The target is a YceI family protein from Cellvibrionales.

Target sequence: MKKLFCAAALALAASGLNALEMDSSRSTLNITSVKNDRFAELFTFEKVAGSIDDASGKATIEIALDSINSGIEIRDERMRKYLFDTAQYKTANFVADVDLESVSALKAGEQQAVELKGELTLNGNTVPMVFQTQVTRLSGGELSVATVTPGFIDVTRHKLAPGIGKLRSLAGLNNISLAVPVTFSVIFK

Starting nanobody, numbered sequentially along the chain: EVQLVESGGGVVQPGGSLRLSCAASGSIFSLSAMAWYRQAPGKQRELVALIEIDGDTWSADSVKGRFTISRVNAKDTVYLQMNSLRPEDTALYYCYMLYDRGGRYGQYWGQGTLVTVSS

Backbone model:
């Protein structure tokens, strides 16, 4: 007697990730440097990573400090050496809690304003920081998170004023702003 | 008008030494950061060494301990002393000047001098 094997295809759950991961290739983070009170320039961090833990709602954004790009390579090396000290501090880290219930309820094309309250660790100093963001569910199921207004880093609270002073002196400037606007547009998948 | 003229390139055996020079024209040398870049065949141009207006220096990890950048402001000249040369140091070496002072900005490149390290 032949036994008929019903080959039931076992559907693997292909989408049960414990964390959303940032797509670094579609994610950007910029800072603004203002010199002599009137000359604003955008600098980009080329390597940004992060995750959202879908159990706890802990979001982490990790910024590779050596990935700074000001458009002037010598200035980037100055920032690595004199400002960030990337030989000692490889990353800056922002950690915040996210309301997973409201975010997970977004359907494709829907948006929600989200205030990210968290802490930025930069130069070994952890300081509270807040971002006003818009979260959008993309058609492919990814989350887009973009700042609506800049966040502001007070570099003195991160003990970076001496590094700013060195950069100012090398460039023969009267000042470089100690308040640093930050914007980002990141994709979690 | 700024012109940068490199010299001192050539062919050398592994373990040998070369000294590159770059003479700048114009009046802004002493107010400028000076650097050496290199570009090997099929590779992107890379920063090798940098000297600031105050004499502070930086060098890439690949050349640290072997290459020394220096400047003589009275001669408007920057130097690169290259010791313990390796075949992977073979490249076209460019002098570079950055003037970035008082909100004014200028980047200037030399034509390059070829260094060949052949075994």
């Amino acid at each position: 007697m032949k036994k008929l094997f019903c080959a039931a295809a076992l559907a693997l759950a292909a989408s049960g990730l414990n964390a959303l991961e940032m797509d670094s290739s579609r994610s950007t983070l910029n800072i603004t440097s203002v010199k002599n009170d009137r000359f604003a320039e955008l600098f980009t961090f080329e390597k940004v990573a992060g995750s959202i833990d879908d159990a706890s709602g802990k979001a982490t954004i990790e910024i590779a400090l050596d990935s700074i790009n000001s458009g002037i390579e010598i200035r980037d090396e100055r920032m690595r050496k004199y400002l960030f000290d990337t030989a000692q501090y490889k990353t800056a880290n922002f950690v915040a809690d996210v309301d997973l219930e409201s975010v997970s309820a977004l359907k494709a094309g829907e948006q929600q304003a989200v205030e990210l309250k968290g802490e930025l660790t930069l130069n070994g100093n952890t300081v509270p920081m807040v971002f006003q963001t818009q979260v959008t569910r993309l058609s492919g199921g990814e989350l887009s998170v973009a700042t609506v207004t800049p966040g502001f880093i007070d570099v003195t609270r991160h003990k970076l004023a001496p590094g700013i002073g060195k950069l100012r002196s090398l460039a023969g400037l009267n000042n470089i702003s100690l308040a640093v606007p930050v914007t980002f547009s990141v994709i979690f998948k | 008008e700024v012109q940068l003229v490199e010299s001192g390139g050539g062919v050398v055996q592994p373990g040998g030494s070369l000294r590159l020079s770059c003479a700048a024209s114009g009046s802004i040398f002493s107010l400028s950061a000076m650097a050496w870049y290199r570009q090997a065949p099929g590779k992107q141009r890379e920063l090798v060494a940098l000297i600031e207006i105050d004499g502070d220096t930086w060098s890439a990890d690949s050349v640290k301990g072997r290459f020394t950048i220096s400047r003589v402001n009275a001669k408007d000249t920057v130097y690169l002393q290259m010791n313990s040369l390796r075949p992977e140091d073979t490249a076209l070496y460019y002098c570079y000047m950055l003037y970035d002072r008082g909100g004014r900005y200028g980047q200037y490149w030399g034509q390059g001098t070829l260094v060949t390290v052949s075994s």

All structures and binding effects described here are computed rather than measured.

## Arginine at 56

What does D56R, in the binder's CDR2, do to the starting design?

It ranks far worse. Asp56 forms a salt bridge with the target's Lys81 and both hydrogen-bonds to and rests against its Tyr82, whereas the arginine variant has no reliable pose. A positive charge probably sits badly beside that lysine.

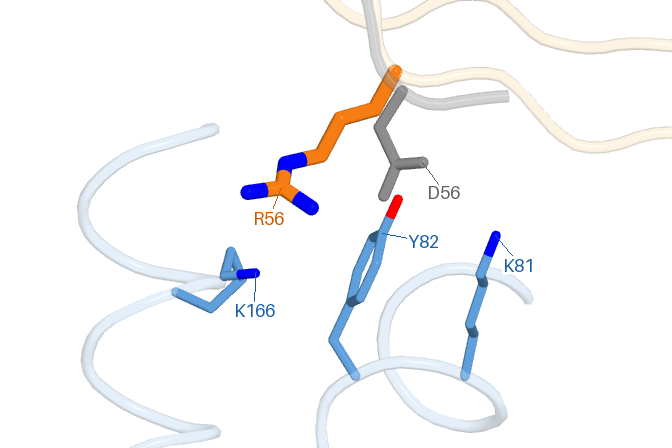
D56R with the old side chain in gray, the new one in orange, and target residues Lys81, Tyr82 and Lys166 in blue. Throughout, dashed lines are the polar contacts of just the one model drawn; some don't hold up in repeat predictions, and the text doesn't count them.

## Histidine at 102

How does the design respond to G102H in CDR3?

Predicted affinity is about the same. Histidine keeps glycine's backbone hydrogen bond to the target's Ala171 and still bonds to neighboring Gly172, which it now also leans on, without evident benefit.

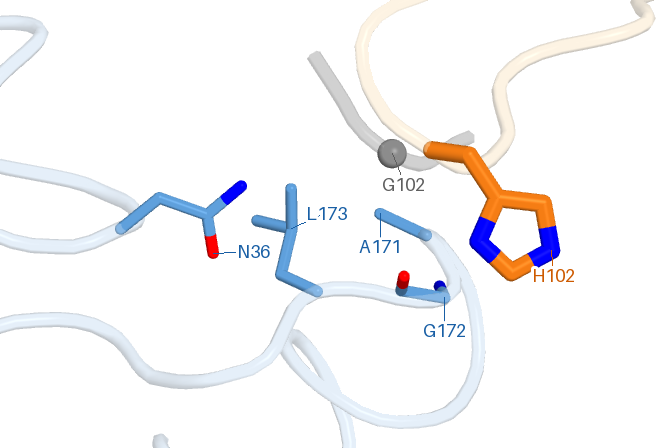
G102H beside the target's Asn36, Ala171, Gly172 and Leu173.

## Leucine at 52

What happens when E52L makes a CDR2 position hydrophobic?

The variant is expected to be a much weaker binder. Glu52 lies against the target's Arg78 and Leu170 and forms a salt bridge with the arginine. Leucine cannot pair with that charge, which may be why no dependable pose emerges.

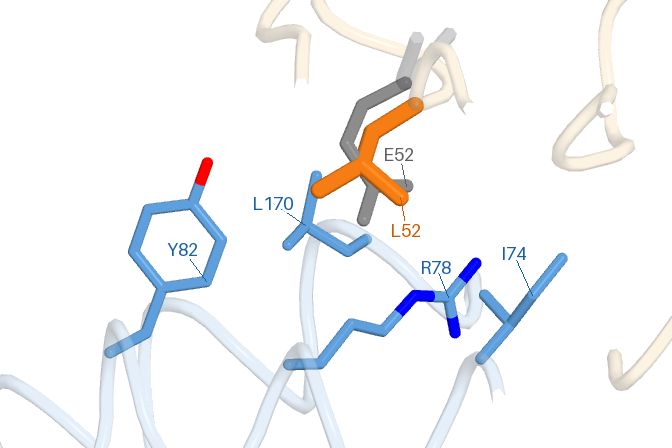
E52L among the target's Ile74, Arg78, Tyr82 and Leu170.

## Alanine at 102

What comes of adding a methyl group to CDR3 with G102A?

The ranking hardly moves. The backbone bond to the target's Ala171 stays and the one to Gly172 goes, while the binder's Tyr105 gains hydrogen bonds to the target's Lys35, Glu41 and Arg75. Polar groups must give up water to pair, so such bonds can bring little net gain.

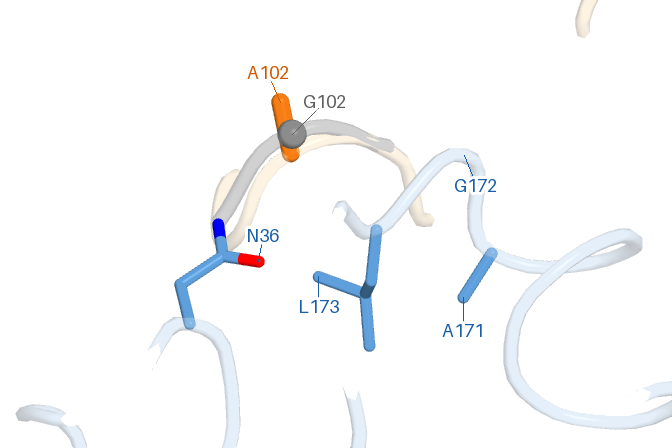
G102A with target residues Asn36, Ala171, Gly172 and Leu173.

## Phenylalanine at 105

Does removing a CDR3 hydroxyl with Y105F matter?

Predicted binding is essentially unchanged. Either ring sits against the target's Ile72, suggesting that the hydroxyl is dispensable.

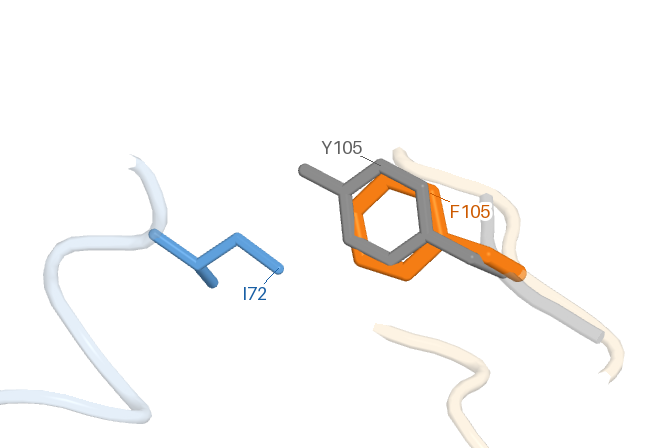
Y105F next to the target's Ile72.

## Threonine at 52

How does E52T, a small polar replacement in CDR2, fare?

Predicted affinity decreases sharply. The variant cannot be placed on the target with confidence. Threonine is short and neutral, and its hydroxyl is apparently no substitute for a salt bridge to the target's Arg78.

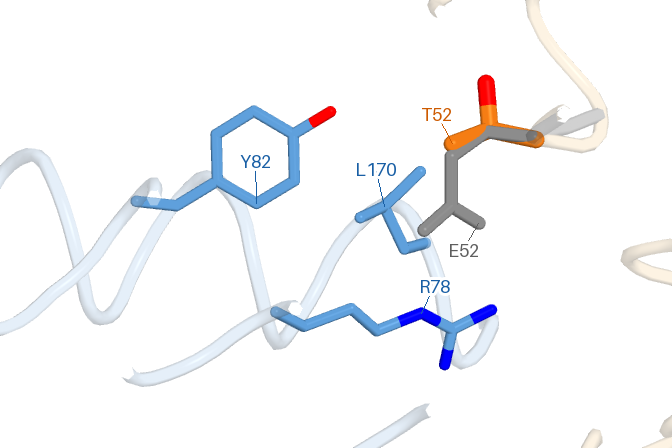
E52T laid onto the earlier design's pose, with the target's Arg78, Tyr82 and Leu170.

## Leucine at 100

What follows from D100L, which removes a CDR3 charge?

The design is predicted to bind more weakly. Asp100 only grazes the target's Lys35, Arg75, Arg78, Leu170 and Ala171. Leucine settles against Arg75, but the binder's Leu47 loses touch with the target's Ile74, and the binder's Arg101 loses its hydrogen bond to the target's Leu170 backbone. An acid probably suits these basic surroundings better.

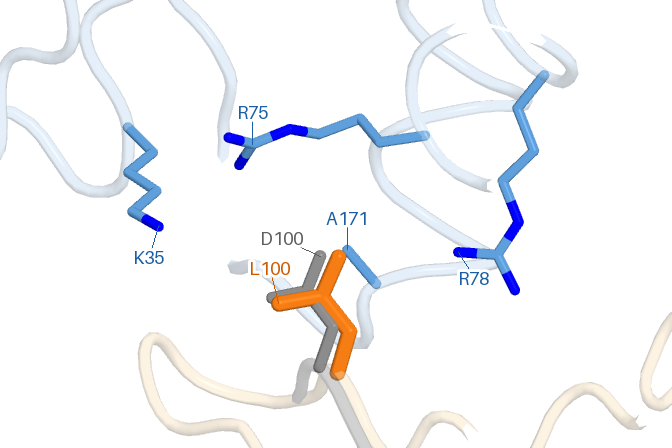
D100L near the target's Lys35, Arg75, Arg78 and Ala171.

## Phenylalanine at 96

What is the effect of Y96F at the base of CDR3?

It ranks about level with the start. Both rings contact the target's Ile74, and although the binder's Leu47 slips away from that residue, no clear cost follows.

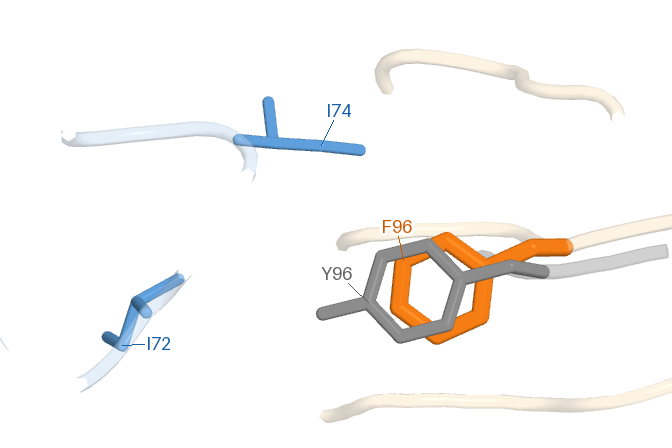
Y96F alongside the target's Ile72 and Ile74.

## Isoleucine at 52

Where does E52I, a branched hydrophobic change in CDR2, leave the design?

It becomes a far poorer predicted binder, with no trustworthy pose. Leucine, threonine and isoleucine differ in shape and polarity, so the likeliest shared cause is the missing negative charge opposite the target's Arg78.

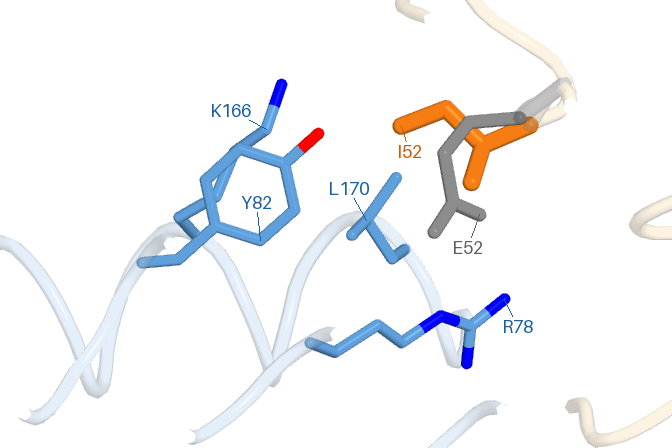
E52I overlaid on the earlier design's pose, with the target's Arg78, Tyr82, Lys166 and Leu170.

## Tyrosine at 56

How does an aromatic ring in CDR2, from D56Y, affect the prediction?

The variant is predicted to bind far more weakly, and its placement is uncertain. Tyrosine gives up the charge that pairs with the target's Lys81 and may crowd the adjacent Tyr82. The starting design remains the current lead.

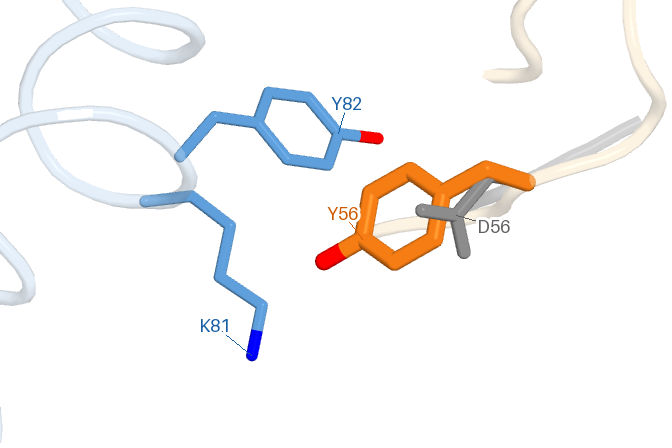
D56Y facing the target's Lys81 and Tyr82.

## Aspartate at 52

What if E52D shortens this CDR2 acid by one carbon?

Predicted affinity increases, and this becomes the current lead. Asp52 keeps the salt bridge to the target's Arg78 without glutamate's packing against Arg78 and Leu170. The binder's Ala33 now meets the target's Ile74 as the binder's Leu47 leaves it, and the binder's Leu50 reaches the target's Glu77. The shorter acid may let nearby surfaces fit better while preserving the charge pair.

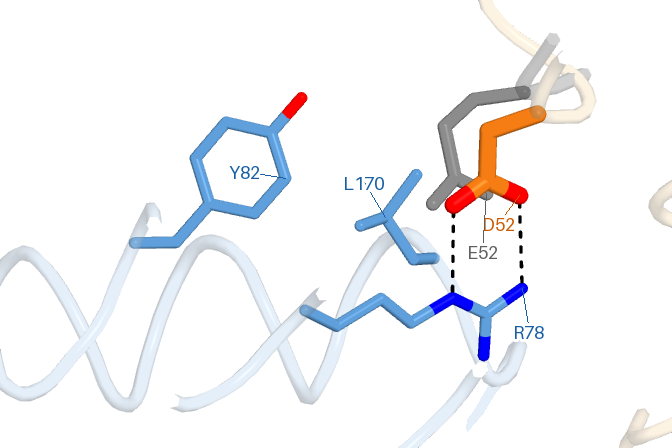
E52D with the target's Arg78, Tyr82 and Leu170.

## Serine at 56

How does D56S in CDR2 compare with the current lead?

It ranks worse. Serine still hydrogen-bonds to the target's Tyr82 but loses the packing against it and the salt bridge to the target's Lys81. Together with the arginine and tyrosine steps, this suggests a preference for a compact acid.

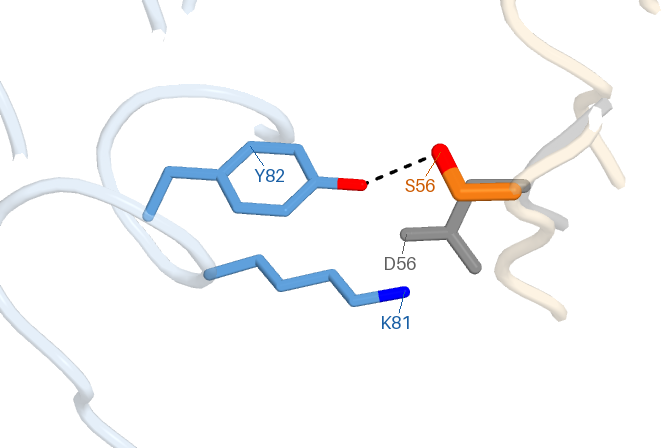
D56S beside the target's Lys81 and Tyr82.

## Phenylalanine at 98

What does L98F, a larger hydrophobic side chain in CDR3, bring?

Predicted affinity holds steady, so leucine stays. Both side chains touch the target's Ile72 and Ile74, and a new contact between the binder's Asp100 and the target's Ala171 makes no evident difference.

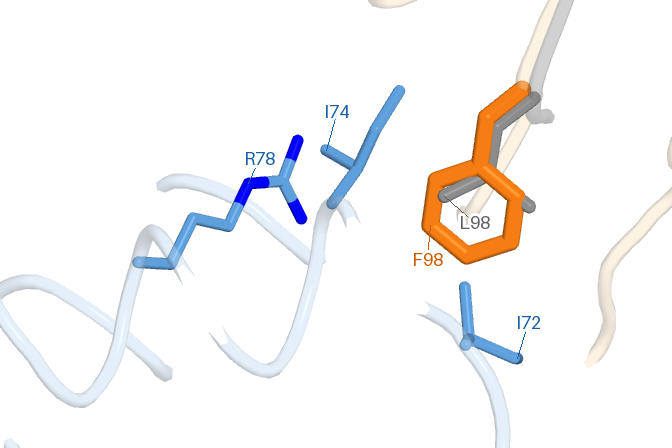
L98F with target residues Ile72, Ile74 and Arg78.

## Arginine at 106

What happens when G106R puts a long, charged side chain into CDR3?

The design is expected to be a stronger binder, and the change joins E52D in the current lead. Neither residue at 106 holds a lasting contact with the target. The binder's Asp100 gains contact with the target's Ala171, but it also does so in the previous step without benefit, so the contacts do not explain the gain. Replacing a flexible glycine might steady the loop.

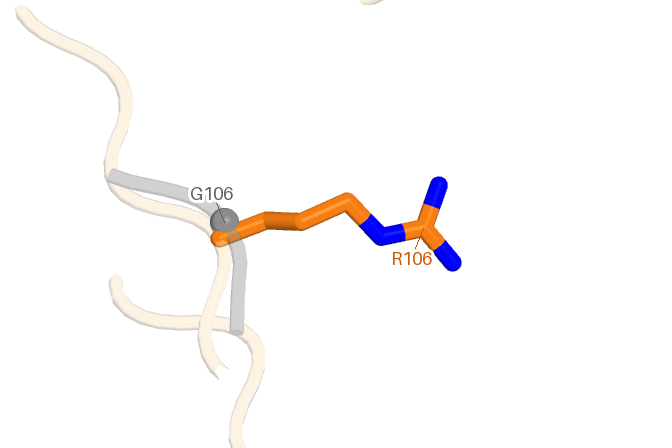
G106R, with no target residue close enough to be drawn.

## Leucine at 104

How does R104L, nearby in CDR3, turn out?

Predicted affinity decreases, and Arg104 is kept. Neither side chain consistently touches the target, though the binder's Asp100 loses its contact with the target's Ala171. The cause is unclear and may lie in the loop's shape.

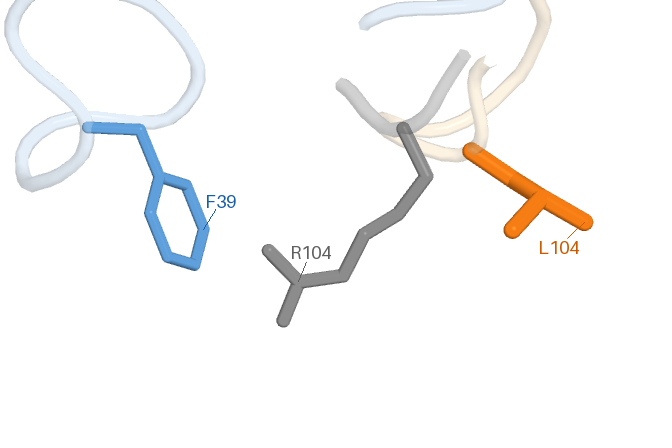
R104L near the target's Phe39.

## Tyrosine at 102

What results from placing a ring in CDR3 with G102Y?

The variant is a poorer predicted binder and is set aside. Tyrosine retains the backbone bond to the target's Ala171 and rests on the adjacent Gly172. The binder's Thr57 gains a backbone hydrogen bond to the target's Lys81, while the binder's Leu47 loses contact with the target's Glu73. These distant shifts suggest that the ring nudges the binder into a less favorable position.

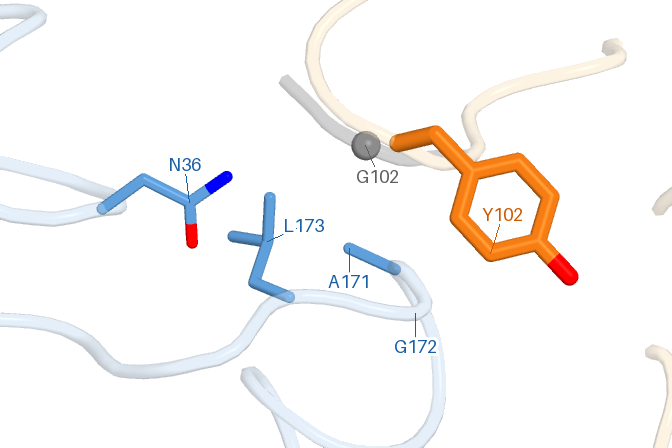
G102Y among the target's Asn36, Ala171, Gly172 and Leu173.

## Tryptophan at 53

How does CDR2 respond to the larger side chain of I53W?

The design is predicted to bind more weakly, so Ile53 stays. Tryptophan keeps isoleucine's contact with the target's Leu170 and adds a hydrogen bond to its backbone, but the binder's Arg101 loses its own bond there. The change seems to trade one bond for another while adding bulk.

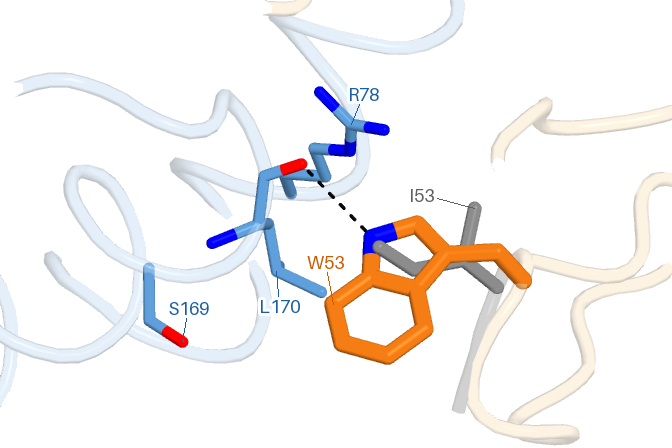
I53W beside the target's Arg78, Ser169 and Leu170.

## Glutamate at 100

What if D100E lengthens this CDR3 acid by one carbon?

The design is predicted to bind more tightly, and the change is kept. By this step Asp100 has a salt bridge to the target's Arg78 and touches its Ala171, and glutamate does both. The binder's Asp52 and Asp54 gain contact with the target's Leu170, while the binder's Arg101 and Gly102 lose their hydrogen bonds to the target's backbone at Leu170 and Ala171. The extra reach may preserve the charge pair while CDR2 settles closer.

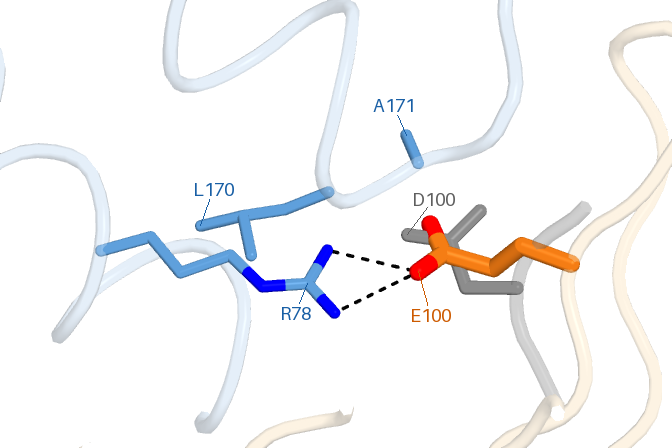
D100E with the target's Arg78, Leu170 and Ala171.

## What this target wants

Which design comes out best?

The one carrying E52D, G106R and D100E ranks far better than the start and has a confidently predicted interface.

Final sequence: EVQLVESGGGVVQPGGSLRLSCAASGSIFSLSAMAWYRQAPGKQRELVALIDIDGDTWSADSVKGRFTISRVNAKDTVYLQMNSLRPEDTALYYCYMLYERGGRYRQYWGQGTLVTVSS

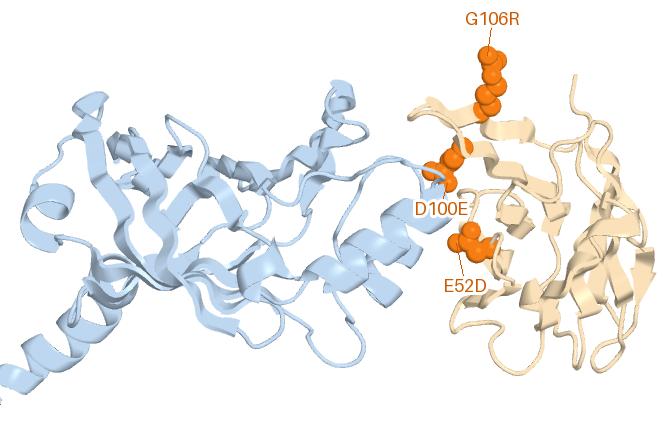
The whole final complex, with the target in pale blue, the binder in pale orange and the side chains that differ from the start as orange spheres.

What do the predictions favor in a binder?

Above all, they favor acids facing the target's basic residues. The binder's Asp52 and Glu100 both pair with the target's Arg78, and length matters: shorter is preferred at 52 and longer at 100. The binder's Asp54, never varied, pairs with the target's Lys166. Aspartate is also favored at binder position 56, where it hydrogen-bonds to the target's Tyr82, although its earlier salt bridge to Lys81 is absent from the final model.

The target's Ile72 and Ile74 are covered by hydrophobic and aromatic binder residues: Ala33, Leu50, Tyr96, Leu98 and Tyr105. Phenylalanine is tolerated at 96, 98 and 105 but offers no predicted gain. Alongside, the binder's Tyr37 and Trp58, both untested, hydrogen-bond to the target's Glu73 and Glu77 respectively. Arginine is favored at binder positions 104 and 106, presumably for indirect reasons.

In the binder, the predictions argue against removing the acid at 52, 56 or 100, and against the bulk of tryptophan at 53 or tyrosine at 102, even when it brings a new contact.